Q: What is the target?

A: It is a DUF2283 domain-containing protein from Clostridia, possibly a single domain of it. The site is mostly strands and loops, mixing acidic and aromatic side chains.

Q: The binder is a nanobody, numbered sequentially along its chain.

Target: MRLRYYDKHGAEIQVGMLLRHDDGAIERVLEGVNSNGDITLGFEASASEIYPLSEFNLREWEIAAE

Starting binder: QVQLQESGGGLVQAGGSLRLSCAASGRTPFIRAMGWFRQAPGTEREFVAAIRRYGGDTYYADSVKGRFTISIDKAKNTVYLQMNSLKPEDTAVYYCAALVLGPGDGDDLYWGQGTQVTVSS

Structure prediction before any mutation:
Amino acid sequence: MRLRYYDKHGAEIQVGMLLRHDDGAIERVLEGVNSNGDITLGFEASASEIYPLSEFNLREWEIAAE
Amino acid sequence: QVQLQESGGGLVQAGGSLRLSCAASGRTPFIRAMGWFRQAPGTEREFVAAIRRYGGDTYYADSVKGRFTISIDKAKNTVYLQMNSLKPEDTAVYYCAALVLGPGDGDDLYWGQGTQVTVSS
């Protein structure tokens, strides 16, 4: 089963998108590996690292235009 | 990269009340939890209270349950500690702490500079 993530408006989040937080921060979504070895979506941390989306309240984030 | 600024400490008589505040700035959307620790002279720093930024779960040391209340204003990224029925043994430097999400696994803990609370009998 593949985990899917949705922004505050119910729009599906996909790799490569930018998300904007209610406070104005902007983060890019990448696919990466979490601490369990699972492939998942997360915000870009470095070239190969992510902050997994499961760690955030996505009701505070929306898909943003580039 | 989070900065924490405490306020609200001071001198109060036993049985009195104080309210501590801690404002966070910097990469605040990545804060997972905020809380308070305290350290009296000659002792180790001890946990007092914590609150998750999302969901609002609260946690208290046994020594403060029923007397202290932690709360958060997420819009201001500010955590509060309402301290009631204060006792001389509550005298300590109170430190704000923030648990900030790190990449992959593991979190980073950030500390404020501390604010003195002195409870006289």

What kind of evidence is there?

A: Nothing here is measured; all structures and effects on binding are model predictions. Each mutant is compared with the parent, the best design so far.

Q: In the binder's CDR3, Leu101 packs against the target's Tyr51, Glu55 and Phe56, and Pro103 against Ala45, Glu49 and Tyr51. What do Leu101Val and Pro103Thr do?

A: Predicted binding is improved, and this mutant becomes the parent. Val101 keeps the same partners, Thr103 lies against Ile50 and Tyr51, and the binder's Asp107 comes near the like-charged Glu55. Two β-branched residues may suit an extended loop, though their contributions are not separated here.

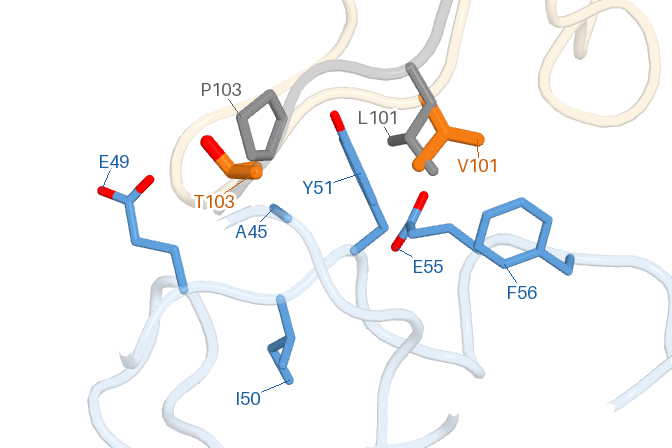
Leu101Val and Pro103Thr near target Ile50, Tyr51 and Phe56, with old side chains gray, new ones orange and target residues blue. Only one of the repeated predictions is pictured each time, with dashes for its possible hydrogen bonds; the discussion ignores those that don't recur across predictions.

Q: Binder Asp105 grazes the target's Ser35, and Gly106 has no lasting contact. What about Asp105Gly with Gly106Lys?

A: The pair is predicted to be beneficial and is carried forward. Gly105 brushes Pro52 and Glu55, and Lys106 brushes Ser35. The binder's Gly104 now hydrogen-bonds backbone to backbone with Ser35 and Ile50. Added flexibility at 105 may let the loop settle, and a more positive charge may suit this acidic target.

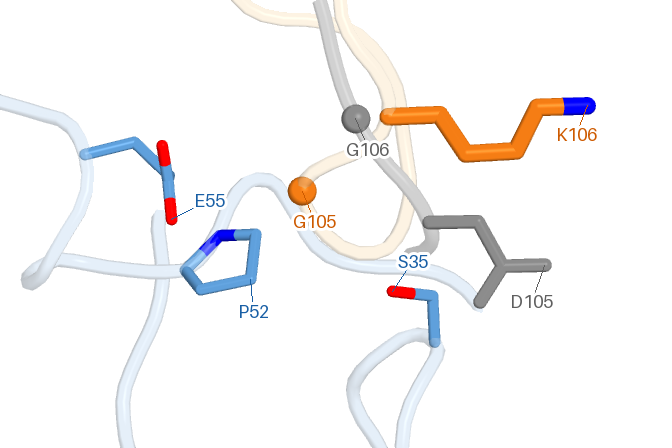
Asp105Gly and Gly106Lys near target Ser35, Pro52 and Glu55, with the old binder laid onto the new pose.

Q: Asp108, further along CDR3, has no regular partner on the target. And Asp108Asn?

A: It is predicted to be neutral, so the parent stays. Asn108 finds no partner either, and the charge probably sits too far away to matter.

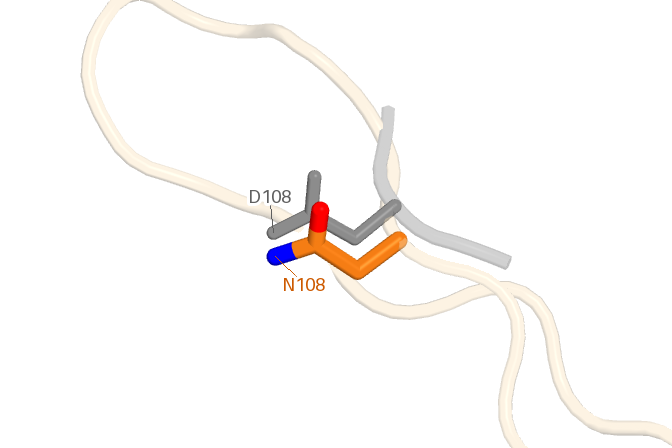
Asp108Asn, with no target residue close enough to draw.

Q: In CDR1, Pro29 rests on the target's His21, Asp23 and Trp61, and Arg32 forms a salt bridge with Glu55. How do Pro29Ile and Arg32Lys fare?

A: This mutant is a far poorer predicted binder. Lys32 keeps the bridge, but Ile29 misses Asp23, and the binder's Phe30 loses Phe43 and Trp61. Proline's rigid ring may be what positions its aromatic neighbor.

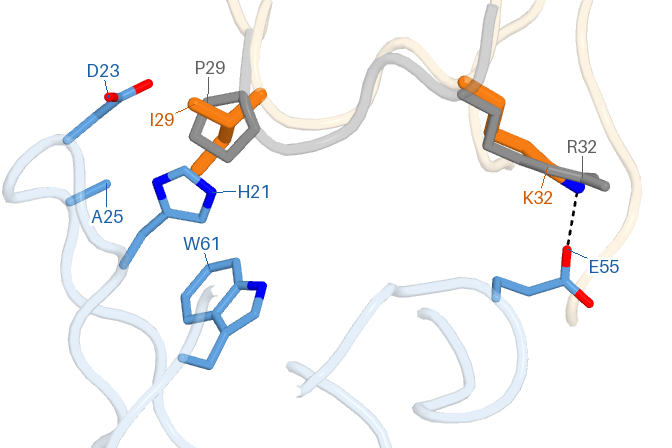
Pro29Ile and Arg32Lys near target His21, Asp23, Glu55 and Trp61.

Q: Arg53 in CDR2 pairs with the target's Glu60, while Gly104 bonds to the backbone of Ser35 and Ile50. What follows from Arg53Trp and Gly104Ser?

A: Predicted binding is greatly reduced. Trp53 has no steady contact, and Ser104 retains only a hydrogen bond to Ser35. Losing either the salt bridge or the backbone pairing could be responsible.

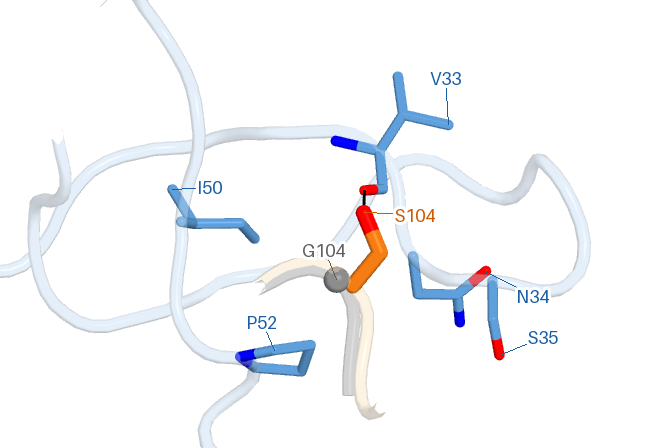
Gly104Ser near target Ser35 and Ile50.

Q: Binder Tyr54 packs on the target's Asn57 and hydrogen-bonds to Arg59. What if Tyr54Arg accompanies Pro29Asp, at the His21, Asp23 and Trp61 contact?

A: The predicted effect is strongly negative. The mutant cannot be placed reliably, so its contacts are unknown. Repulsion is plausible at both spots, with Asp29 near Asp23 and Arg54 near Arg59.

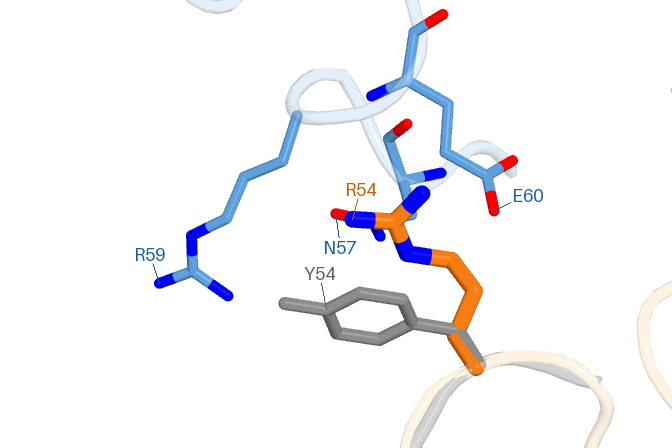
Tyr54Arg near target Asn57, Arg59 and Glu60, with the mutant laid onto the parent's pose.

Q: Val101 sits on the target's Tyr51, Glu55 and Phe56, and Gly102 just touches Tyr51 and Pro52. What of Val101Asn and Gly102Trp?

A: They are predicted to weaken binding sharply, and no trustworthy pose emerges. A polar amide may suit the aromatic patch poorly, or tryptophan may not fit.

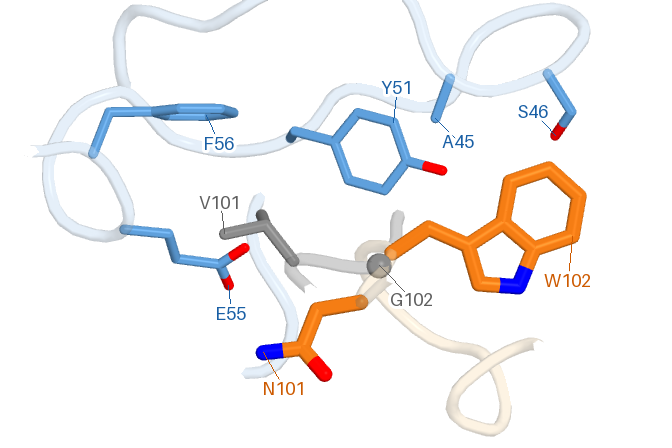
Val101Asn and Gly102Trp near target Tyr51, Glu55 and Phe56.

Q: What does Gly104Asp do alone, where glycine pairs with the target's Ser35 and Ile50?

A: It is predicted to be deleterious. Like serine, aspartate keeps a hydrogen bond to Ser35 but loses both backbone-to-backbone links. This suggests that the pairing needs glycine's small size or conformational freedom.

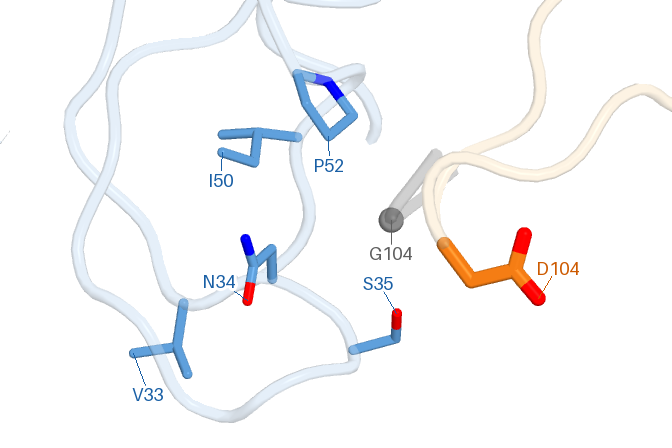
Gly104Asp near target Ser35 and Ile50.

Q: In this parent, Thr103 packs against the target's Glu49 and Tyr51. How about Thr103Ser, with Arg53His at the Glu60 bridge?

A: Predicted binding falls steeply. Ser103 keeps both partners and adds a hydrogen bond to Glu49, but His53 has no stable contact and the binder's Phe30 leaves Trp61. Framework Lys74 pairs with Glu60, apparently without compensating. Losing arginine is the likelier cause, though it is not isolated.

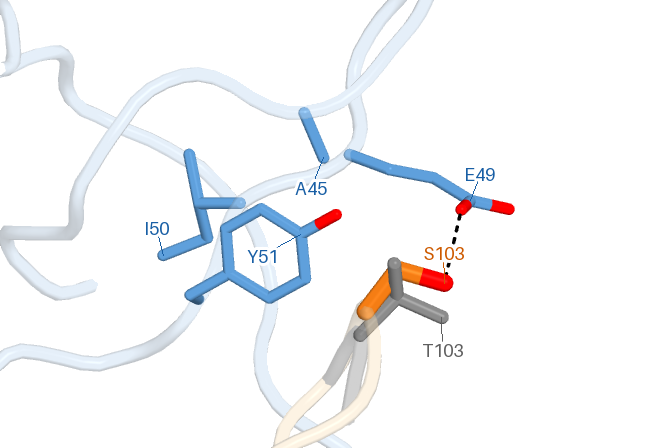
Thr103Ser near target Glu49 and Tyr51.

Q: Binder Thr28 skims the target's Asp23, and Val101 covers Tyr51, Glu55 and Phe56. What happens with Thr28Val and Val101Ala?

A: The result is a much poorer predicted binder, with an uncertain placement. Alanine may be too small to cover the aromatic patch, although the lost hydroxyl at 28 could also count.

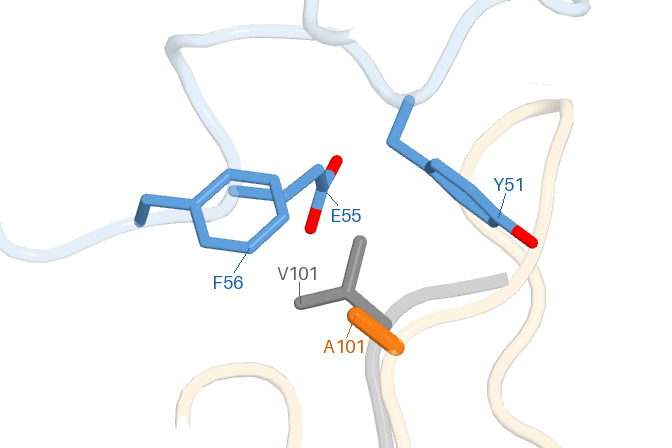
Val101Ala near target Tyr51, Glu55 and Phe56.

Q: Arg53 reaches the target's Glu60, and Gly105 lightly meets Pro52 and Glu55. What is predicted for Arg53Ser with Gly105Ala?

A: They are predicted to be strongly deleterious, leaving no dependable pose. Serine cannot form the salt bridge, and alanine may restrict the CDR3 backbone.

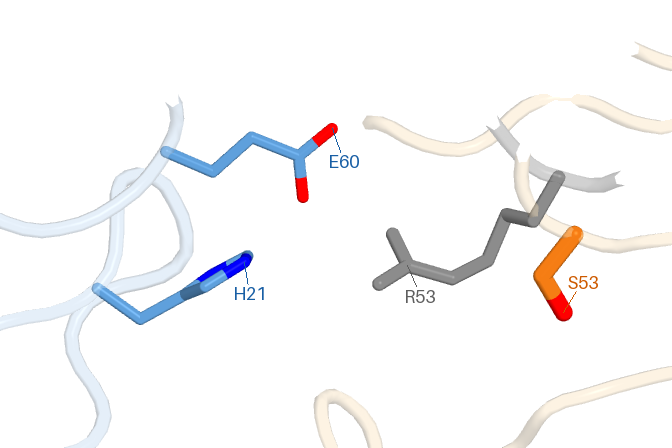
Arg53Ser near target His21 and Glu60.

Q: And Arg53Asn at that Glu60 bridge, with Gly102Leu, where glycine brushes the target's Tyr51 and Pro52?

A: Again predicted binding is greatly reduced, and the pose is unresolved. Every replacement of Arg53 so far removes a long, positive side chain, which suggests the bridge matters. Each comes with a second mutation, however, and here leucine could crowd Tyr51.

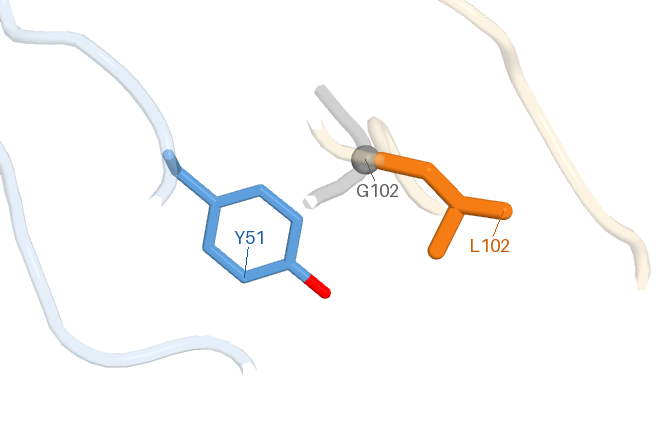
Gly102Leu near target Tyr51.

Q: What does Gly105Lys do by itself, given glycine's light contact with the target's Pro52 and Glu55?

A: It is predicted to weaken binding. Lys105 packs against Glu55 without forming a salt bridge, and the binder's Gly104 loses its backbone bond to Ile50. Loop shape seems to matter more here than complementary charge.

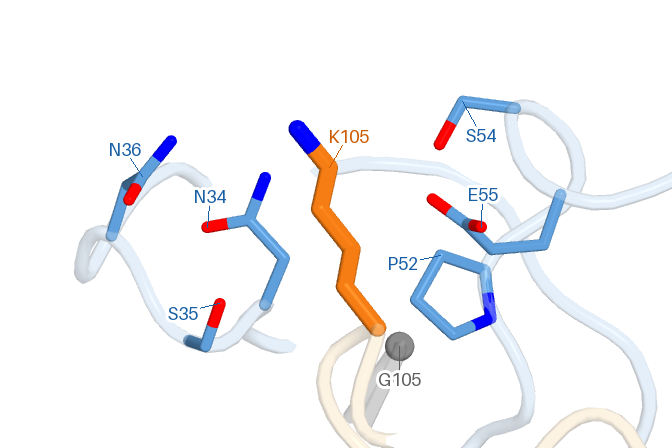
Gly105Lys near target Ser35, Pro52 and Glu55.

Q: Val101Leu restores the starting residue where valine meets the target's Tyr51, Glu55 and Phe56. How does it compare?

A: Its predicted effect is strongly negative. Leu101 keeps Glu55 and Phe56 but misses Tyr51, and the binder's Phe30 loses Trp61. Asp107 moves away from Glu55, which seems not to offset this. Valine appears to have the size and shape this loop needs, with leucine too long, alanine perhaps too small and asparagine perhaps too polar.

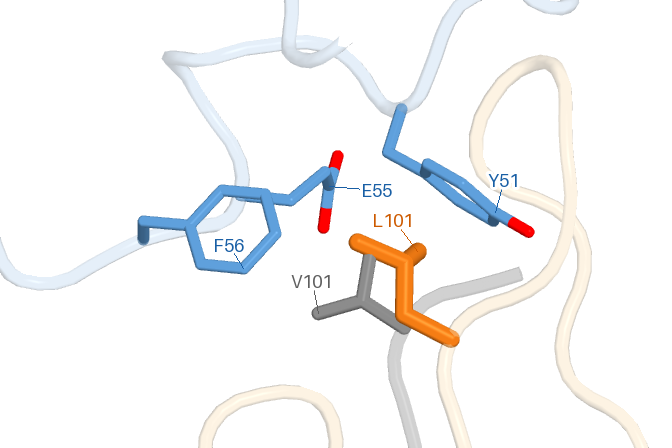
Val101Leu near target Tyr51, Glu55 and Phe56.

Q: Phe30 in CDR1 lies among the target's Glu27, Phe43, Tyr51, Phe56 and Trp61. What about Phe30Arg?

A: Predicted binding is drastically reduced, with no credible pose. Glu27 offers an opposite charge, but the surroundings are mainly aromatic, and burying arginine there is probably costly.

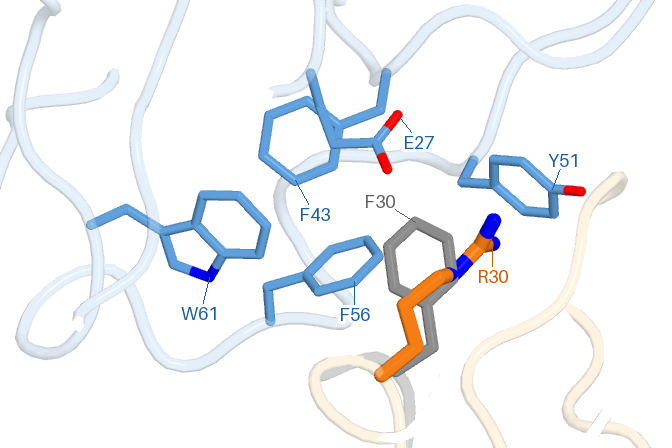
Phe30Arg near target Glu27, Phe43, Tyr51, Phe56 and Trp61, with the mutant laid onto the parent's pose.

Q: Binder Arg32 forms a salt bridge with the target's Glu55. What does Arg32Lys do alone?

A: It is predicted to strengthen binding and is kept. Lysine makes the same bridge, so the contacts do not explain the gain. The result does point to Pro29Ile as the likely liability in the earlier double mutant.

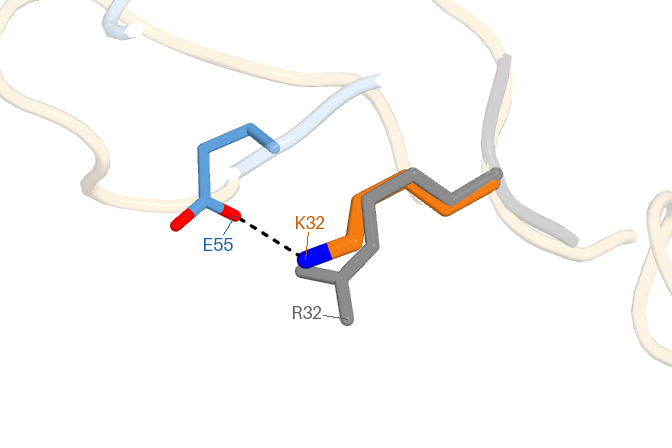
Arg32Lys near target Glu55.

Q: Which design is best overall?

A: That last mutant, which carries Arg32Lys, Leu101Val, Pro103Thr, Asp105Gly and Gly106Lys. It is a far better predicted binder than the start, although its modelled interface is only moderately confident.

Final binder: QVQLQESGGGLVQAGGSLRLSCAASGRTPFIKAMGWFRQAPGTEREFVAAIRRYGGDTYYADSVKGRFTISIDKAKNTVYLQMNSLKPEDTAVYYCAALVVGTGGKDDLYWGQGTQVTVSS

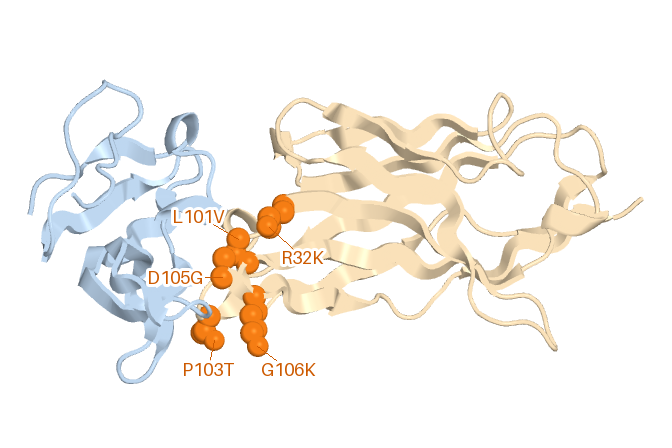
The final complex, with the target pale blue, the binder pale orange and side chains that differ from the start as orange spheres.

Q: What does this target want from a binder?

A: The predictions favor hydrophobic cover for its aromatic patch: binder Phe30 among Phe43, Tyr51, Phe56 and Trp61, and a compact Val101 on Tyr51 and Phe56. Pro29 on His21 and Trp61 and Thr103 on Glu49 and Tyr51 flank this core.

They also favor positive side chains facing the target's glutamates: Lys32 at Glu55 and, on less direct evidence, Arg53 at Glu60. The binder's Arg27 pairs with Glu27 and Lys74 with Glu60, though neither is varied. In CDR3, glycines at 104 and 105 appear to allow backbone pairing with the target's Ser35 and Ile50.

The predictions argue against a charge at binder position 30, a change of size at 101, side chains at 104 or 105 and, more tentatively, bulk at 102 or the loss of Pro29 or Arg53.